Side-chain swaps in a helical minibinder against a DUF402 protein

The target was a DUF402 domain-containing protein from the Terrabacteria group, and the starting design was a 72-residue helical minibinder. All structures and binding effects here were computed, not measured, and may be mistaken.

Target sequence: MSEPMLYRRRFIPEELIHLKDDIILVLEPDLIITTWNTLHPRKDIARGISAFYLDKGFKVSKVFNKENQIVYWYCDIIQVKKDDEKNTVIIEDLLIDLILYEDGGLRIIDLDELADALDRKLISQEEATYALKTVNSLLQIIYSGHFYTLQEPINQAELL

Starting binder: MSEEDEELLEELREELEEILENSKGKDVAEVQDEMMEAALELKRESEDDEVQARLIRIVEEFIREAQEQQEQ

This is the structural model for those sequences.
């Protein structure tokens, strides 16, 4: 299987970005792991390693600052569109994010953006329901004590 | 918004208040999951985008409050 073209689609603002500079470390039918550097540098974020769990509907990222220290684990809710004829994978960002800090803190952010997108007819009611159900499943993985199963493939890929 | 829609929004608030009142000693992820499930259940009762957006904003309010209590 040749490396697909990866795109990220956002709804607010509407954009489609080719992730041409991301490096694919792992490519499997239901799992893509990439390493990346920030496209737009921030003071506290420099690079990361991301696992796209294509069958689960979320992306988990190990995020590092400029001093190579872990900042947090960042989870994006995503919807995946594949076009096999064009060897393309489009990752649609469904707005809700979840952040896990190294001390065990947990935050769900941008639910107001999901509500706004629905009001503005940028996403469907079905997409909003999917996003909420997907956050629900991720929360269940976390409080059952199994978040480490999502971290292990990333940590292994980092060693390669 | 109809009177039925306002009653739906109030039903969610009451349910989330009860979840928050009963949250002592629970994992914060479990509490937030319960709140999401409540919102998902009531979201199925309306096909109005505005009502659904309001339900999402209400659950966000309570999730923030649950997070703030965790940080104390």
């Amino acid at each position: 299987m040749s490396e697909p073209m990866l795109y990220r689609r956002r709804f607010i603002p509407e954009e489609l970005i080719h992730l041409k500079d991301d490096i694919i470390l792992v490519l499997e039918p239901d799992l893509i792991i990439t390493t990346w550097n920030t496209l737009h540098p921030r003071k506290d974020i420099a690079r990361g390693i991301s696992a796209f769990y294509l069958d689960k509907g979320f992306k988990v990222s190990k995020v590092f600052n400029k001093e190579n220290q872990i900042v947090y684990w960042y989870c994006d809710i995503i919807q995946v569109k594949k076009d096999d004829e064009k060897n393309t994978v489009i990752i649609e960002d469904l707005l809700i994010d979840l952040i896990l800090y190294e001390d065990g803190g947990l935050r769900i952010i941008d639910l107001d953006e999901l509500a706004d997108a629905l009001d503005r007819k940028l996403i469907s009611q079905e997409e909003a329901t999917y996003a909420l159900k997907t956050v629900n499943s991720l929360l269940q993985i976390i409080y059952s004590g199994h978040f480490y199963t999502l971290q292990e493939p990333i940590n292994q890929a980092e060693l390669l | 918004m109809s009177e039925e829609d306002e009653e739906l929004l109030e039903e969610l608030r009451e349910e989330l208040e009860e979840i928050l009142e009963n949250s002592k000693g629970k994992d914060v992820a479990e509490v937030q999951d319960e709140m999401m499930e409540a919102a998902l259940e009531l979201k199925r009762e309306s096909e109005d985008d505005e009502v659904q957006a309001r339900l999402i904003r209400i659950v966000e309010e309570f999730i923030r409050e649950a997070q703030e209590q965790q940080e104390q």

The binder lay with its second and third helices against a mostly helical face of the target. On helix 2, Q32, M36 and L40 covered a greasy stretch that included target I108, L111, L132 and L139, while D33 and E37 made hydrogen bonds along its polar border. On helix 3, I56 rested against target L111, L114, A115 and L132, and D49, R57 and E71 formed salt bridges. The turn between these helices sat by target Q125. Each mutant was compared with the parent sequence, meaning the best design up to that point.

R57K changed a helix 3 arginine that lay against target A115 and formed salt bridges with target D116 and D119. Predicted affinity fell steeply relative to the parent sequence. The mutant could not be placed reliably on the target, so there were no new contacts to read. Lysine keeps the positive charge, which suggested that charge alone was not enough here.

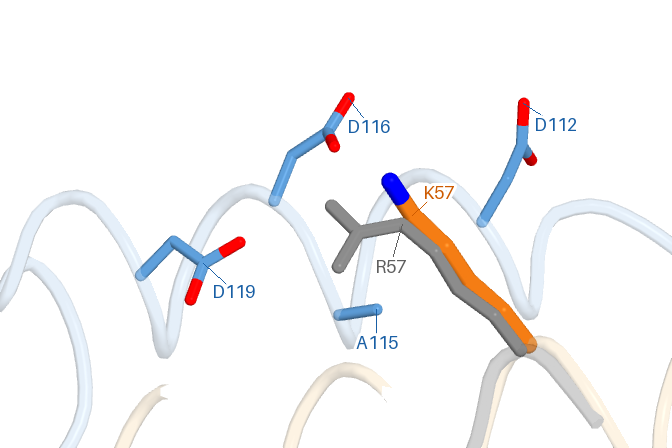
R57K laid onto the parent's pose near target D112, A115, D116 and D119, with the old side chain gray, the new one orange and target residues blue. Only one of the repeated predictions is pictured each time, with dashes for its possible hydrogen bonds; the text goes by what most predictions agree on, which may be fewer bonds.

L40I altered a helix 2 leucine that touched target T129, L132 and K133. This mutant was predicted to be a stronger binder and became the parent sequence. I40 kept L132 and K133 but no longer reached T129. Elsewhere, binder M36 lost target I108 and binder I56 lost target L132, so added contact did not explain the gain. Isoleucine is as greasy as leucine but branches closer to the backbone, and that shape may have fitted better against L132 and the hydrocarbon stem of K133.

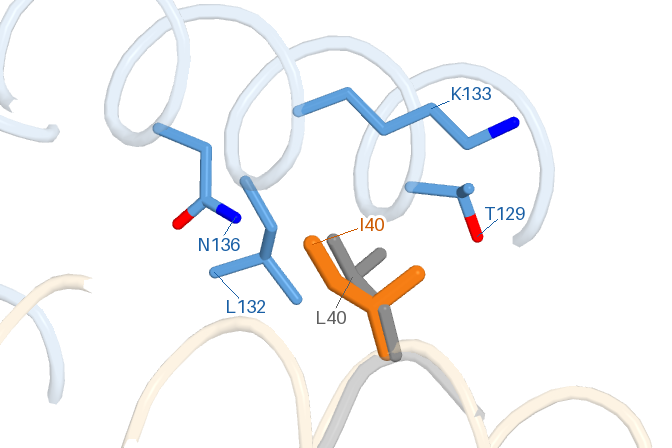
L40I beside target T129, L132, K133 and N136.

I40S replaced that isoleucine, with its contacts to target L132 and K133, by serine. Introducing it sharply lowered the predicted affinity. No dependable binding arrangement emerged. A small polar side chain would probably leave bare the nonpolar patch that both leucine and isoleucine had covered.

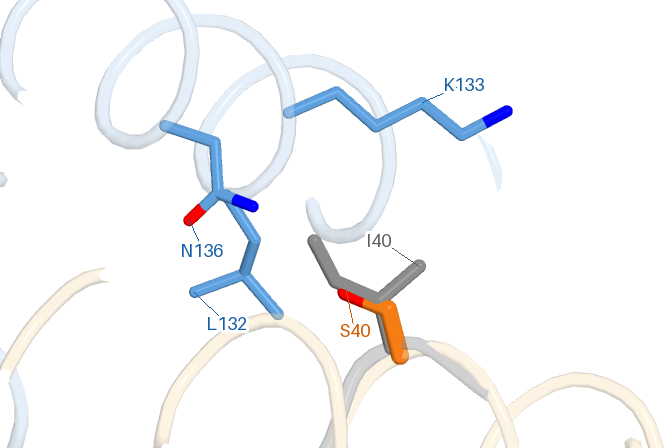
I40S laid onto the parent's pose near target L132, K133 and N136.

E37Y swapped a helix 2 glutamate that was hydrogen bonded to target Q140. The computed effect was a large drop in affinity. Y37 only grazed target N136, and neighboring binder D33 lost both its hydrogen bond and its packing with Q140. The ring apparently could not replace a flexible hydrogen bond acceptor, and it may have disturbed the polar contacts next to it.

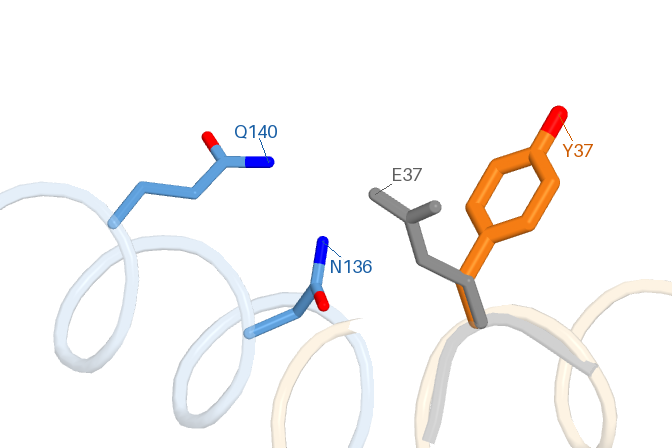
E37Y beside target N136 and Q140.

E37P put proline in place of the same glutamate, the partner of target Q140. Modelled affinity was far below that of the parent sequence. The position of the mutant on the target was uncertain. Proline cannot make the glutamate's side-chain hydrogen bond, and with no backbone NH it probably also distorted the middle of helix 2.

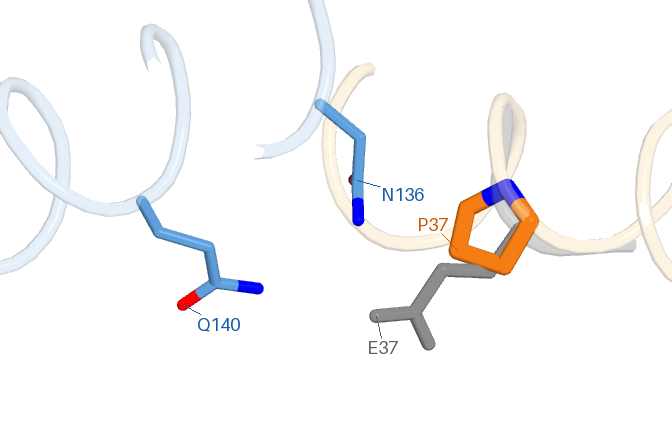
E37P with target N136 and Q140.

R57H returned to the arginine that bridged to target D116 and D119 over A115. The mutant was predicted to be a much weaker binder. It gave no trustworthy complex to inspect. Histidine is shorter and mostly uncharged, but without contacts it was unclear whether either property caused the loss.

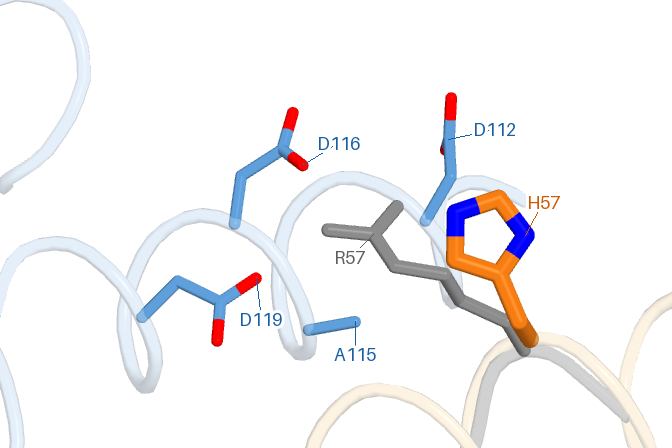
R57H laid onto the parent's pose near target D112, A115, D116 and D119.

D33S shortened a helix 2 aspartate that, in the current parent, hydrogen bonded to target N136 and Q140 and lay against L139, Q140 and Y143. The swap raised the predicted affinity and was carried forward, making L40I+D33S the parent sequence. S33 gave up Q140 but kept the bond to N136 and the packing with L139 and Y143, and binder Q32 regained contact with target L139. Burying a carboxylate beside nonpolar groups is costly, so a small neutral hydroxyl probably supplied the hydrogen bond more cheaply.

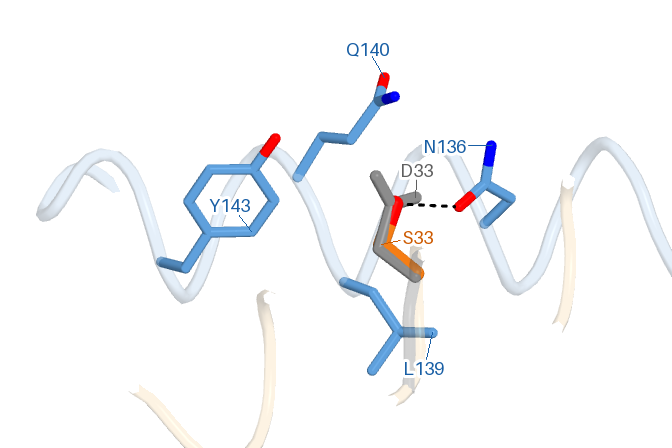
D33S among target N136, L139, Q140 and Y143.

S46T added a methyl group to a serine in the binder's turn that only brushed target Q125. Affinity was predicted to stay about the same, and the parent sequence was kept. T46 was just as marginal a neighbor of Q125, so the methyl probably had little to press against.

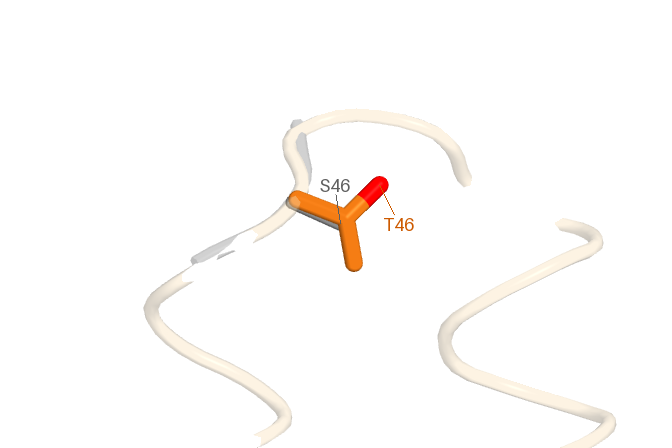
S46T, with no target residue near enough to draw.

E47D trimmed the next residue in the turn, whose backbone was hydrogen bonded to target Q125. Computed affinity was maintained, and the swap was not adopted. D47 made the same bond. Since the bond came from the main chain, side-chain length likely mattered little.

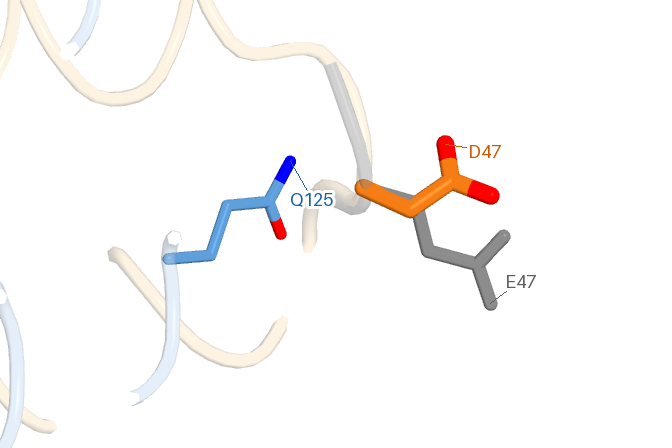
E47D beside target Q125.

A29G removed the methyl group near the start of helix 2 that rested on target I142 and Y143. The mutant was modelled as about as effective a binder as the parent sequence, which stayed in place. G29 only skimmed target L106, L139 and Y143, and binder D27 lost its contact with Y143. Packing at this end of the interface seemed to contribute little.

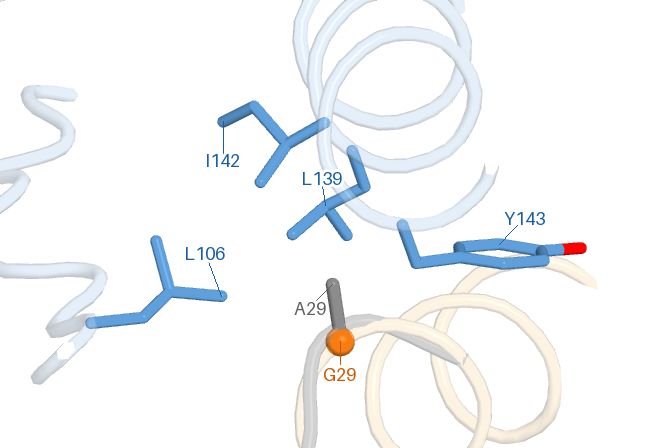
A29G near target L106, L139, I142 and Y143.

V31A shrank a helix 2 valine that had no consistent contact with the target. Introducing it left the predicted affinity essentially where it was, and valine was retained. A31 made no lasting contact either, as expected for a position outside the interface.

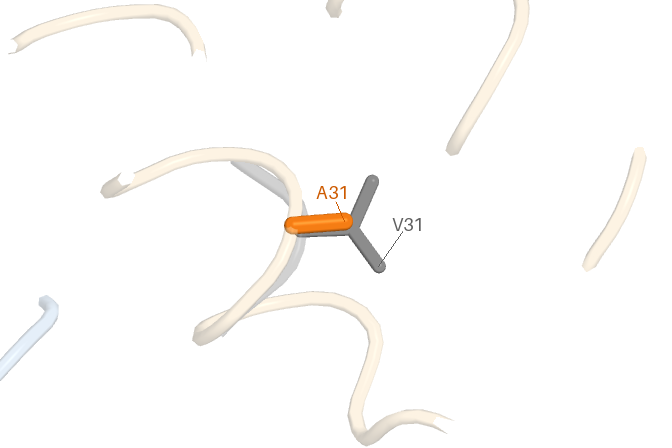
V31A, with no target residue close enough to show.

R57Y put an aromatic ring in place of the arginine that touched target A115 and paired with D116 and D119. The predicted result was roughly unchanged affinity, so arginine stayed. Y57 made no salt bridges and instead lay against target D112 and A115. Binder A53 picked up target D119, while binder I56 lost target L114. The salt bridges therefore appeared replaceable. Arginine and tyrosine both carry a flat group well out from the backbone and may cover this surface in a way that lysine and histidine could not, although the contacts did not establish that.

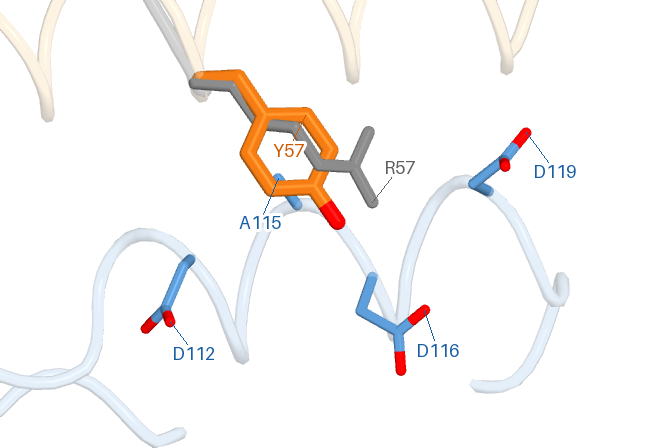
R57Y beside target D112, A115, D116 and D119.

E30I exchanged a helix 2 glutamate that leaned on target Y143 for a hydrophobic residue. Modelled affinity held near that of the parent sequence, which was kept. I30 also leaned on Y143, while binder D27 lost touch with it. This edge position seemed indifferent to whether a charged or a greasy side chain met the ring.

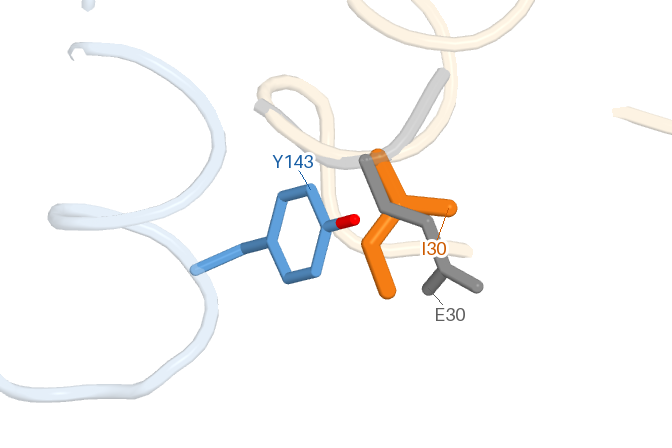
E30I beside target Y143.

D48G removed the side chain of a turn aspartate that had only a faint contact with target Q125. The mutant was predicted to bind about equally well and was not carried forward. G48 remained at the fringe of Q125, and binder K43 lost its packing with target L132. The aspartate had probably offered the target little, and the turn appeared to tolerate glycine.

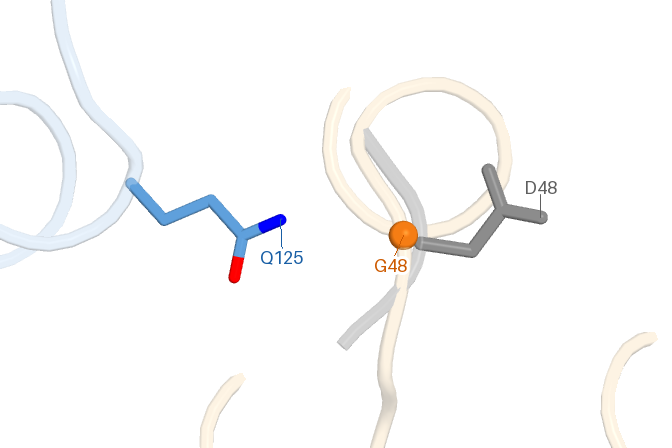
D48G near target Q125.

A53V enlarged a helix 3 alanine that sat against target A115. The swap kept the computed affinity about level, and the parent sequence stood. V53 reached target L118 and D119 as well as A115. Binder I63 gained target L111, and binder Q70 formed a hydrogen bond to the backbone of target L106. Binder K43 gained packing with target T129 but lost A128 and its bond to the Q125 backbone, and binder V28 lost target L106. The extra bulk seemed to shift the binder a little, trading some contacts for others.

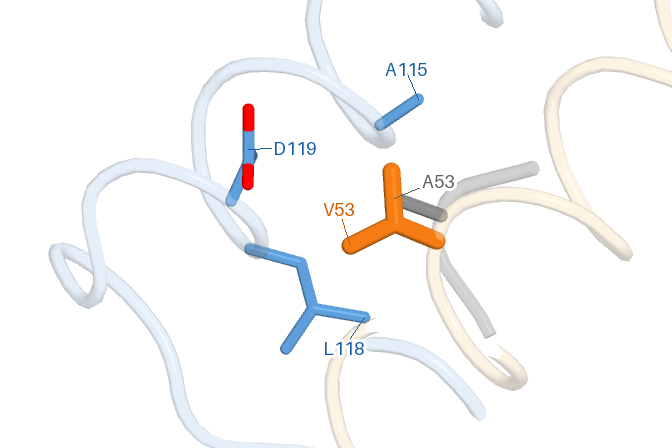
A53V beside target A115, L118 and D119.

A29I placed a larger side chain where alanine touched target I142 and Y143. It had no appreciable effect on predicted affinity and was not kept. I29 lay against target L106, L139 and Y143, but binder V28 lost L106 and binder Q32 lost L139. The isoleucine apparently took over surface that its neighbors had already covered. With glycine also tolerated, size seemed unimportant here.

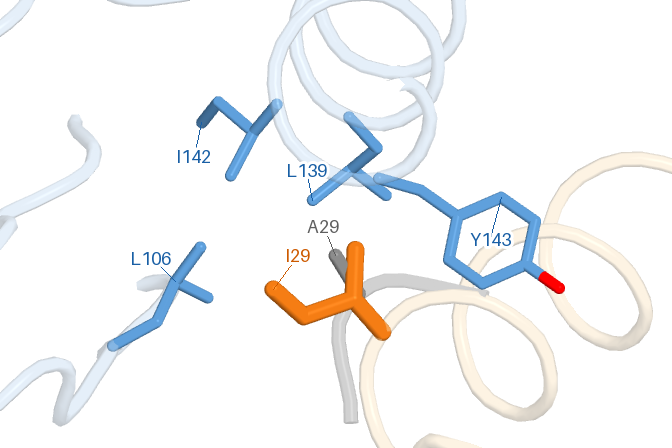
A29I among target L106, L139, I142 and Y143.

The best design overall was L40I+D33S. It was predicted to bind far more strongly than the starting design, and its interface was modelled with confidence.

Final binder: MSEEDEELLEELREELEEILENSKGKDVAEVQSEMMEAAIELKRESEDDEVQARLIRIVEEFIREAQEQQEQ

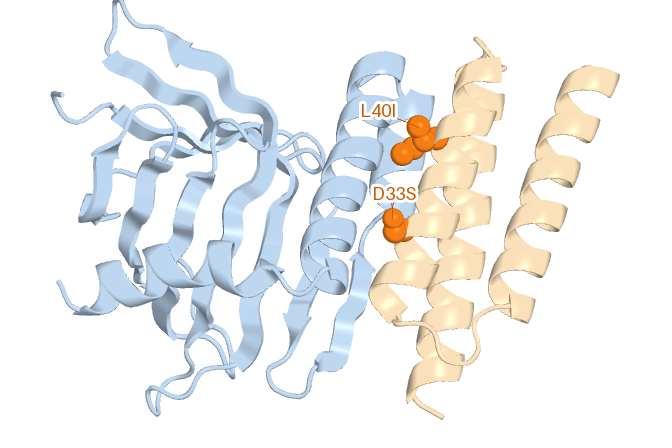
The final complex, with the target pale blue, the binder pale orange and the side chains changed by L40I+D33S as orange spheres.

For this target, the predictions favored a helix 2 that covered the nonpolar surface while satisfying the amides beside it. Binder position 40 needed a hydrophobic side chain against target L132 and K133, with isoleucine preferred to leucine. Position 33 did better with small, neutral serine, bonded to target N136 and tucked against L139 and Y143. Position 37 favored glutamate, which bonded to target N136 and Q140 in the final model. On helix 3, position 57 accepted arginine, paired with target D116 and D119, or tyrosine, lying against D112 and A115. Binder M36 and I56 supplied further nonpolar packing, and K43, D49, Q52 and E71 made polar contacts, but none of these was varied, so their requirements remained untested.

The predictions argued against serine at binder position 40, tyrosine or proline at 37, and lysine or histidine at 57. Positions 29, 30, 31, 46, 47, 48 and 53 tolerated the swaps tried without benefit, and adding bulk at 29 or 53 mostly rearranged contacts with no predicted gain in affinity.